# Substitutions at a nanobody interface with an FeS cluster biogenesis protein

The starting design is a nanobody (VHH) that sits against a short helix and neighbouring strands and loops of its target, an FeS cluster biogenesis domain-containing protein.

Target sequence: MDKNIEITSNAQAHIAQVLKIDKARYFRITVLGGGCAGFQYKFDFDNSRNKDDIIIKSEKIEVIIDEISLNLIKGSKIDYVNELIGSSFKITNPQASSSCGCGTSFSI

Starting nanobody: QLQLVESGGGLVQAGGSLRLSCTASGSTKLMGWFRQGPGKEREFVAVIFVSSGAMYYVDSVKGRFTISRDNAKNTLYLQMNSLKSEDTAVYYCAAREESYSNRLYWGKGTRVTVSS

In silico complex, binder last:
Amino acid sequence: MDKNIEITSNAQAHIAQVLKIDKARYFRITVLGGGCAGFQYKFDFDNSRNKDDIIIKSEKIEVIIDEISLNLIKGSKIDYVNELIGSSFKITNPQASSSCGCGTSFSI
Amino acid sequence: QLQLVESGGGLVQAGGSLRLSCTASGSTKLMGWFRQGPGKEREFVAVIFVSSGAMYYVDSVKGRFTISRDNAKNTLYLQMNSLKSEDTAVYYCAAREESYSNRLYWGKGTRVTVSS
């Protein structure tokens, strides 16, 4: 199975900082249904994982994701960007055909 | 604990059709299909999100397979058309329970054999 999710150095550094502050171990990515484009990203900082979670280890962090969510976002690049209006995650999903508003919703 | 029971597998000629079913014992946020062919790793086939109706298919089945759901029966379907020998696999139902958990639950599978 292709587990290729790229998390940039900026994103890893930010996530690692939040994990430390929250005293959490894992960055969880979940795809939910809904939103203006039909699918949504959800990010959580967790101390535990489900038995069937896929663990993706990167240089600074560990990511957990369920197998369905992984298949919806594989090949994506997750970045953390600083802009004049604020800092946020930026997700580039090659499977997405459109995205909505703040970039937290996408269609395939 | 969520229980998933698949049915509808069988032997079918290449070019033929088959309809798989999966009944869930409780409410789900999403339901989907995976398959495992002989000597292969399990692979994703399709998913439907219950509330939104959003669907996603692996490229190899697009245009041939249709995922759908009967909400009244808590039943997921996979209509498989234009079947090919590479579609031979055990097909597994998966679901995310209507709860805080992100955990997937799995059925025991139903076997599909496509002969040439």

Numbering is sequential along each chain, without an antibody scheme. Binder L30, F34, F44, V47, L104 and W106 gather around target helix residues E67, I68 and N71. Binder R42 and R96 form salt bridges with target E67 and D66, respectively, while binder F49, A54 and Y56 cover a hydrophobic target patch including F39, L72 and I108.

All structures and outcomes here are computed predictions rather than measurements. Each variant is built on, and ranked against, the best so far, called the working design.

## 1. K29E

K29E increases predicted affinity. The lysine has no stable partner, whereas the glutamate grazes target L32 and G33, where a strand gives way to a loop. So light a contact hardly explains the gain. This variant becomes the working design.

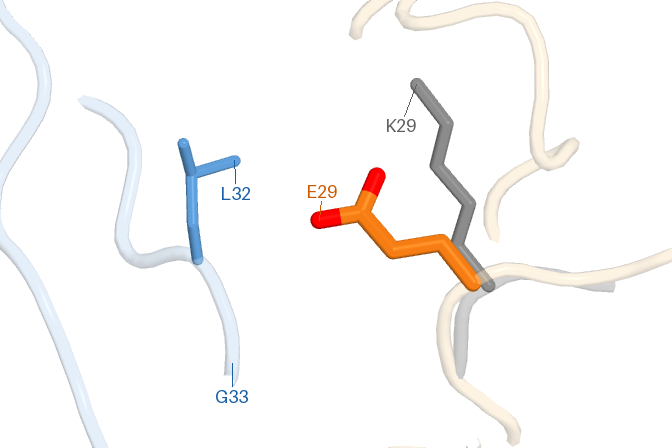
K29E beside target L32 and G33, with the old side chain gray, the new one orange and target residues blue. Throughout, dashed lines are the polar contacts of just the one model drawn; the discussion ignores those that don't recur across predictions.

## 2. V47Y, Y56L and L104M

With V47Y, Y56L and L104M, the nanobody is far less likely to bind, by the model. Binder V47 and L104 ordinarily meet target I68, and binder Y56 covers target L72 and I108. The variant cannot be placed reliably, so crowding of the helix by the new tyrosine is only a conjecture.

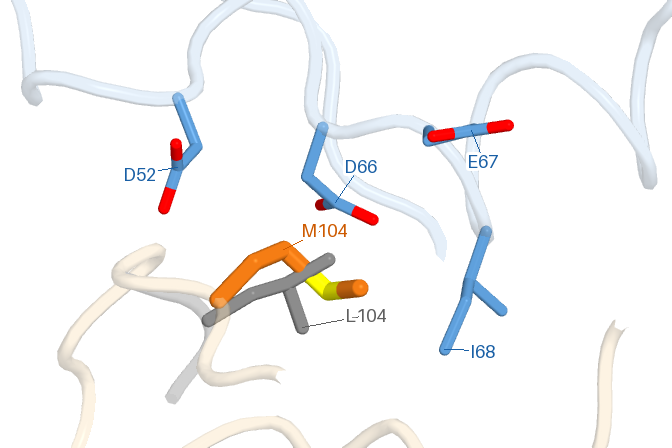
L104M with target D52, D66, E67 and I68.

## 3. E29K, R96D and S101G

Combining E29K, R96D and S101G sharply decreases predicted affinity. Binder R96 bridges to target D66 and hydrogen-bonds to target S69 and the V31 backbone. Aspartate keeps none of this and may be repelled by D66. The earlier substitution at 29 is also undone, although binder G101 gains a backbone hydrogen bond to target N50.

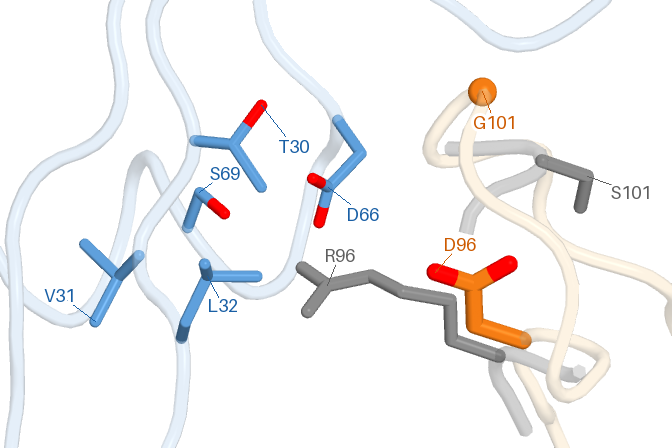
R96D and S101G near target V31, D66 and S69.

## 4. A54G, R103Q and L104R

A54G, R103Q and L104R make binding much less likely in the model. The original residues rest on target F39, N50 and the D66–I68 stretch, respectively. No dependable arrangement emerges for the variant, though arginine plausibly suits the hydrophobic target I68 poorly.

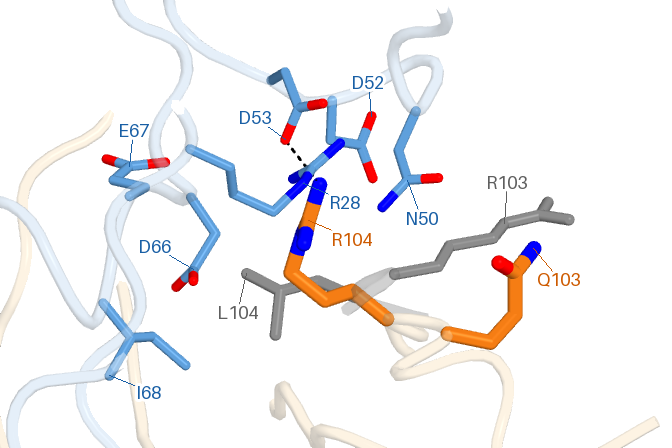
L104R and R103Q with target N50, D66, E67 and I68.

## 5. R96Q, R103H and L104N

For R96Q, R103H and L104N, the decrease in predicted affinity is large. Glutamine loses the salt bridge to target D66, and histidine only brushes target N50. Asparagine trades leucine's packing along target D66–I68 for a backbone hydrogen bond to target D52. A new hydrogen bond from binder N102 to target D66 apparently cannot compensate.

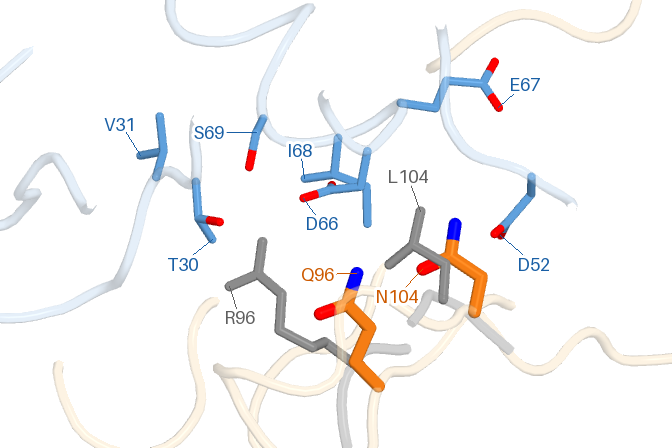
L104N and R96Q beside target D52 and D66–S69.

## 6. R96T

R96T alone lowers predicted affinity. The short, neutral threonine makes no lasting contact, suggesting that arginine's reach and charge are useful at target V31, D66 and S69.

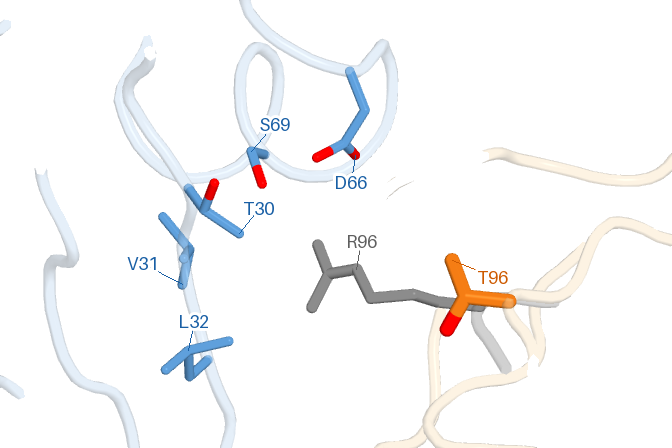
R96T with target V31, D66 and S69.

## 7. F49I

F49I leaves predicted affinity essentially unchanged. Isoleucine still meets target G33 and F39 but gives up V31, L32 and L72, while binder Y56 gains packing against target Q95. The phenyl ring thus seems dispensable despite its broad footprint. The substitution is not carried forward.

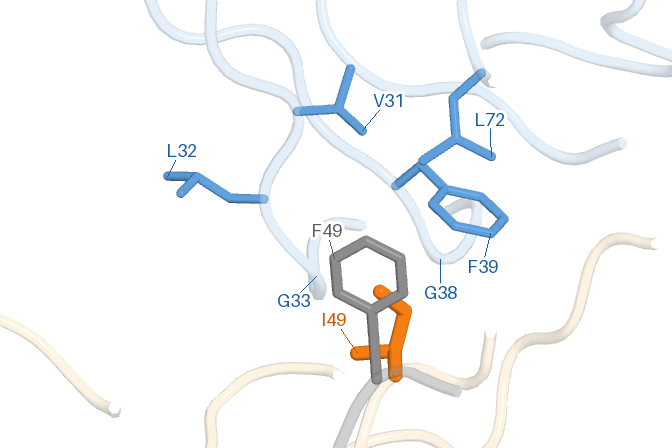
F49I among target V31, L32, G33, F39 and L72.

## 8. R96S

With R96S, the nanobody is about as likely to bind as the working design, by the model. Serine loses arginine's contacts, but binder N102 leaves target R28 to lie against D66 and hydrogen-bond to S69 and the V31 backbone. This takeover, absent with threonine, may explain why the two small residues fare differently. The working design retains R96.

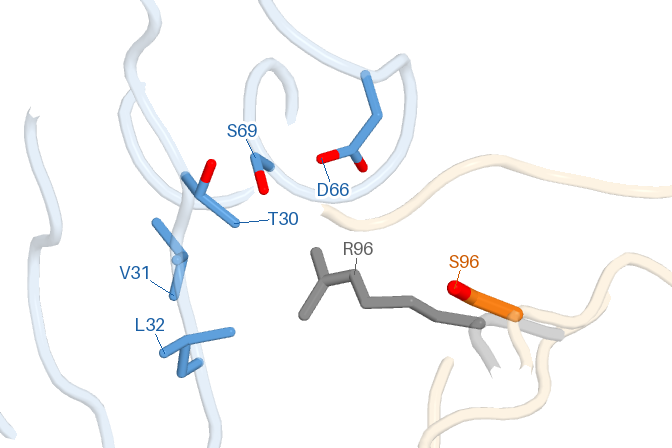
R96S near target V31, D66 and S69.

## 9. E29V, R96F and N102W

Together, E29V, R96F and N102W greatly decrease predicted affinity. Tryptophan spreads across target strand residues R28, T30, L32 and K42. Phenylalanine lies against target T30 and D66 without arginine's polar bonds, and valine finds no steady partner. The added aromatic surface seems a poor exchange for the charged side chains.

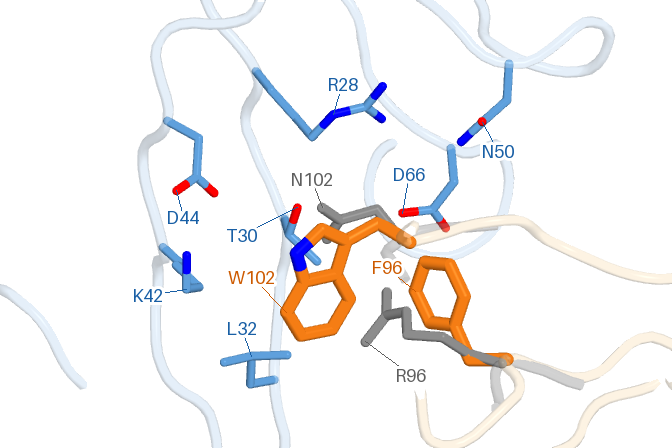
N102W and R96F with target R28, T30, L32, K42 and D66.

## 10. Y56N, R96N and N102S

The variant carrying Y56N, R96N and N102S is less likely to bind, by the model. Binder positions 56 and 102 keep their packing but lose hydrogen bonds to target Q95 and T30, respectively, while N96 disengages. These losses cannot be weighed separately.

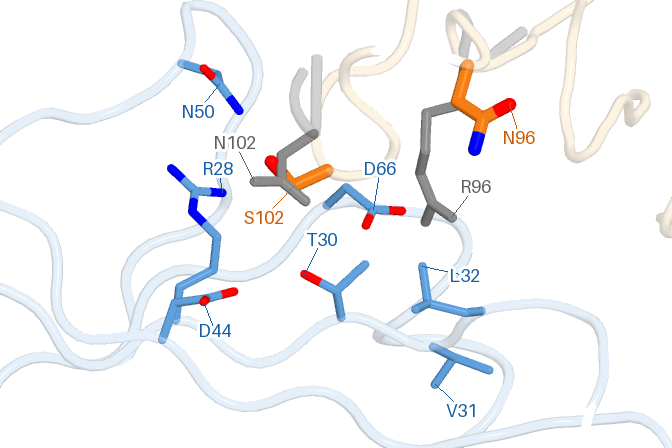
N102S and R96N near target R28, T30, N50 and D66.

## 11. A54G, R96K and L104I

After A54G, R96K and L104I, predicted affinity holds roughly level. Lysine preserves the salt bridge to target D66, and isoleucine the packing along target D66–I68. Glycine nearly loses target F39, but new contacts, including binder V47 with target L72 and binder S52 with target G33, may offset the losses. The working design stays as it is.

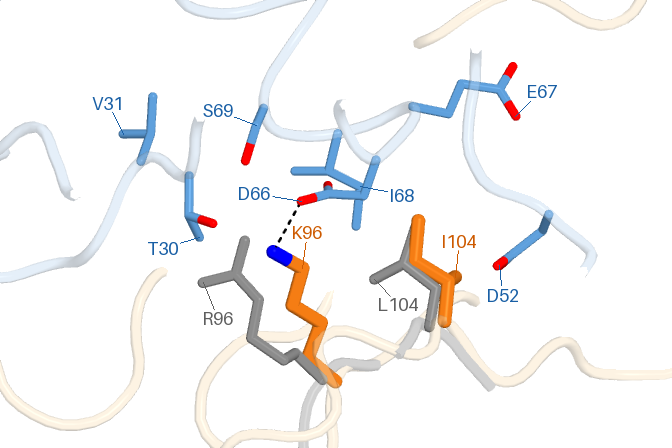
L104I and R96K beside target D66, E67 and I68.

## 12. E29D, R96L and N102H

E29D, R96L and N102H reduce predicted affinity. Neither the shorter acid nor the uncharged leucine holds a target contact. Histidine still meets target R28 and T30, but the backbone hydrogen bond to target N50 disappears. Uncompensated loss of arginine's bonds is one plausible cause.

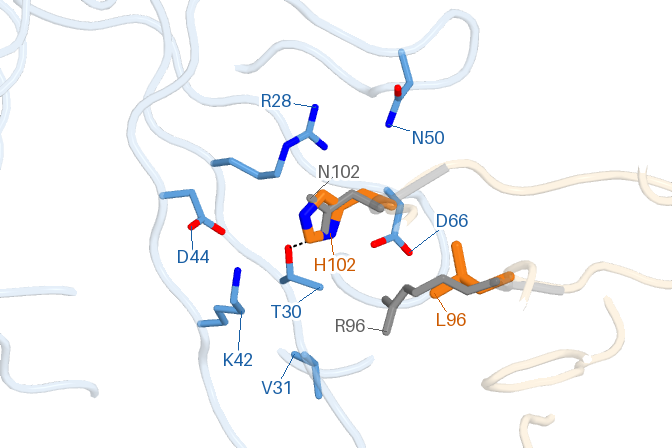
N102H and R96L with target R28, T30, N50 and D66.

## 13. V47F, F49R and Y56S

With V47F, F49R and Y56S, modelled binding becomes far less likely. The original side chains together cover target I68, F39, L72 and I108, and the variant has no trustworthy placement. Extra bulk beside the helix, or a charge on this hydrophobic surface, could be responsible.

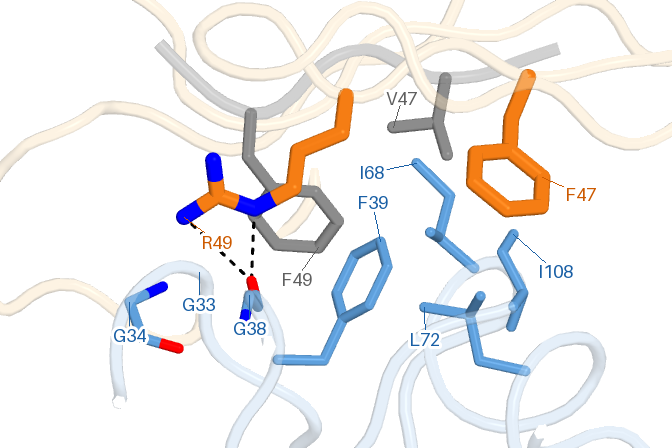
F49R and V47F near target F39, I68, L72 and I108.

## 14. E29I, V47I and Y56M

Introducing E29I, V47I and Y56M decreases predicted affinity. Packing against target I68, L72 and I108 survives. However, methionine lacks tyrosine's hydrogen bond to target Q95, and binder position 29 loses its light touch on target L32 and G33. The contacts do not single out a cause.

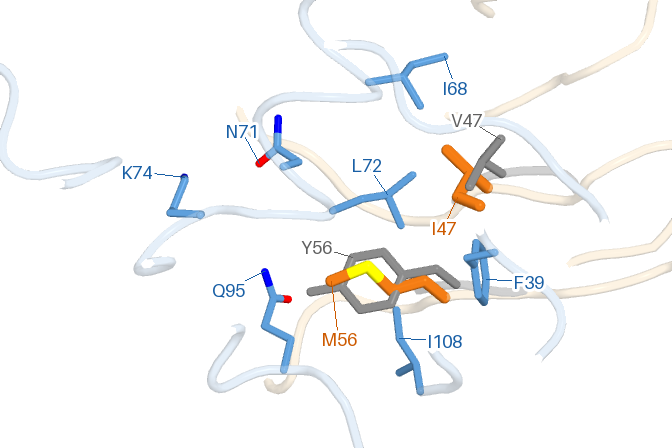
Y56M and V47I with target I68, L72, Q95 and I108.

## 15. A54T, M55Y and N102Y

A54T, M55Y and N102Y make the nanobody more likely to bind, by the model. Threonine keeps alanine's contact with target F39 and adds packing and a hydrogen bond at the G38 backbone, a natural partner for a short hydroxyl side chain. Binder Y102 exchanges hydrogen bonds with target T30 and N50 for one with K42, lying across R28, T30 and K42. Binder position 55 still only skims target F39. The substitutions enter the working design together, with no individual credit assignable.

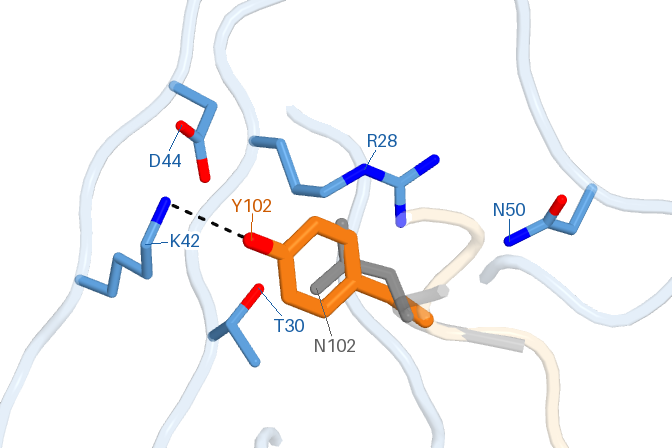
N102Y beside target R28, T30, K42 and N50.

## 16. Y55E, S101R and L104F

Under Y55E, S101R and L104F, predicted affinity falls steeply. Glutamate loses a faint contact with target F39, arginine preserves the backbone hydrogen bond to target N50, and phenylalanine keeps target D66 and I68 but loses E67. These modest changes do not explain so large a drop.

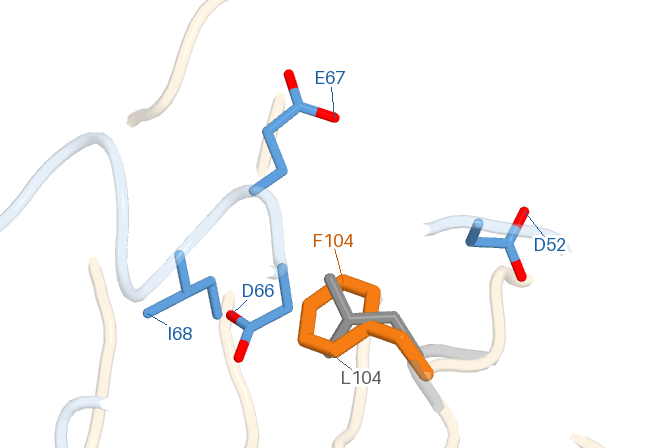
L104F with target D52, D66, E67 and I68.

## 17. R96K

On its own, R96K makes binding less likely in the model. Lysine retains the salt bridge to target D66 but not the hydrogen bonds to V31 and S69, and binder Y102 trades packing against target K42 for a hydrogen bond to D44. Arginine's branched head appears to offer more than charge here, although lysine is tolerated alongside other substitutions in variant 11.

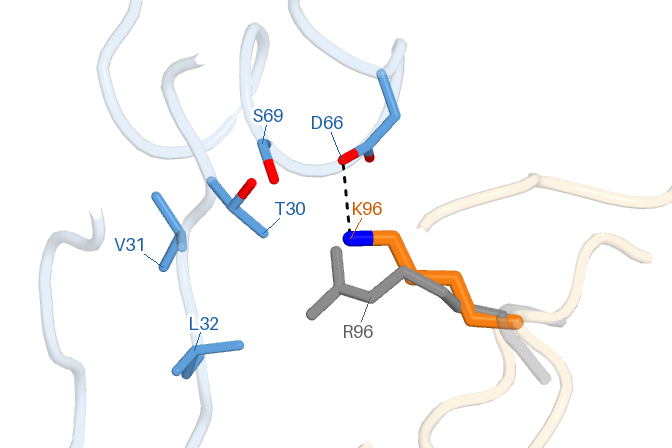
R96K near target V31, D66 and S69.

## 18. F49G, Y56V and Y102N

F49G, Y56V and Y102N increase predicted affinity. Glycine surrenders nearly all of the ring's contacts, while valine keeps target L72 and I108, loses Q95 and gains F39. Asparagine releases target T30 and K42 and restores the backbone hydrogen bond to N50. Elsewhere, binder E29 settles against target L32, and binder E29 and S52 both hydrogen-bond to the target G33 backbone. Smaller side chains may let this glycine-rich loop approach more closely. The whole set is carried forward.

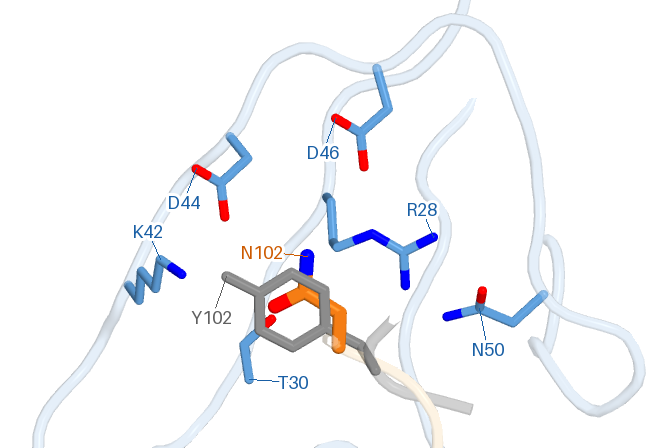
Y102N with target R28, T30, K42 and N50.

## The final design and what the target favors

Variant 18 is the best overall, with predicted affinity far above the start and a confidently modelled interface. It carries K29E, F49G, A54T, M55Y and Y56V.

Final nanobody: QLQLVESGGGLVQAGGSLRLSCTASGSTELMGWFRQGPGKEREFVAVIGVSSGTYVYVDSVKGRFTISRDNAKNTLYLQMNSLKSEDTAVYYCAAREESYSNRLYWGKGTRVTVSS

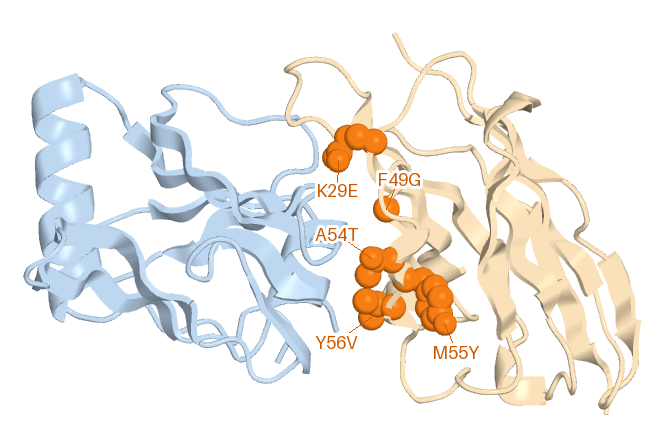
The final complex, with the target pale blue, the binder pale orange and side chains that differ from the start as orange spheres.

The predictions favor hydrophobic cover for the target helix around I68, supplied by binder L30, F34, V47 and L104 and flanked by F44 and W106. The target's acidic E67 and D66 pair with binder R42 and R96. Arginine is the most dependable choice at 96, although serine is tolerated in a variant where binder N102 takes over its partners.

Along the target's G33–F39 loop, the favored combination is backbone hydrogen bonding from binder E29, S52 and T54, with glycine at 49 and a compact hydrophobic residue at 56. Binder position 102 accommodates asparagine or tyrosine against the target strands.

The predictions argue against acidic or hydrophobic residues at binder position 96, aromatic residues at 47, arginine at 49, and departures from leucine or isoleucine at 104. These warnings rest on combined substitutions, so each is provisional.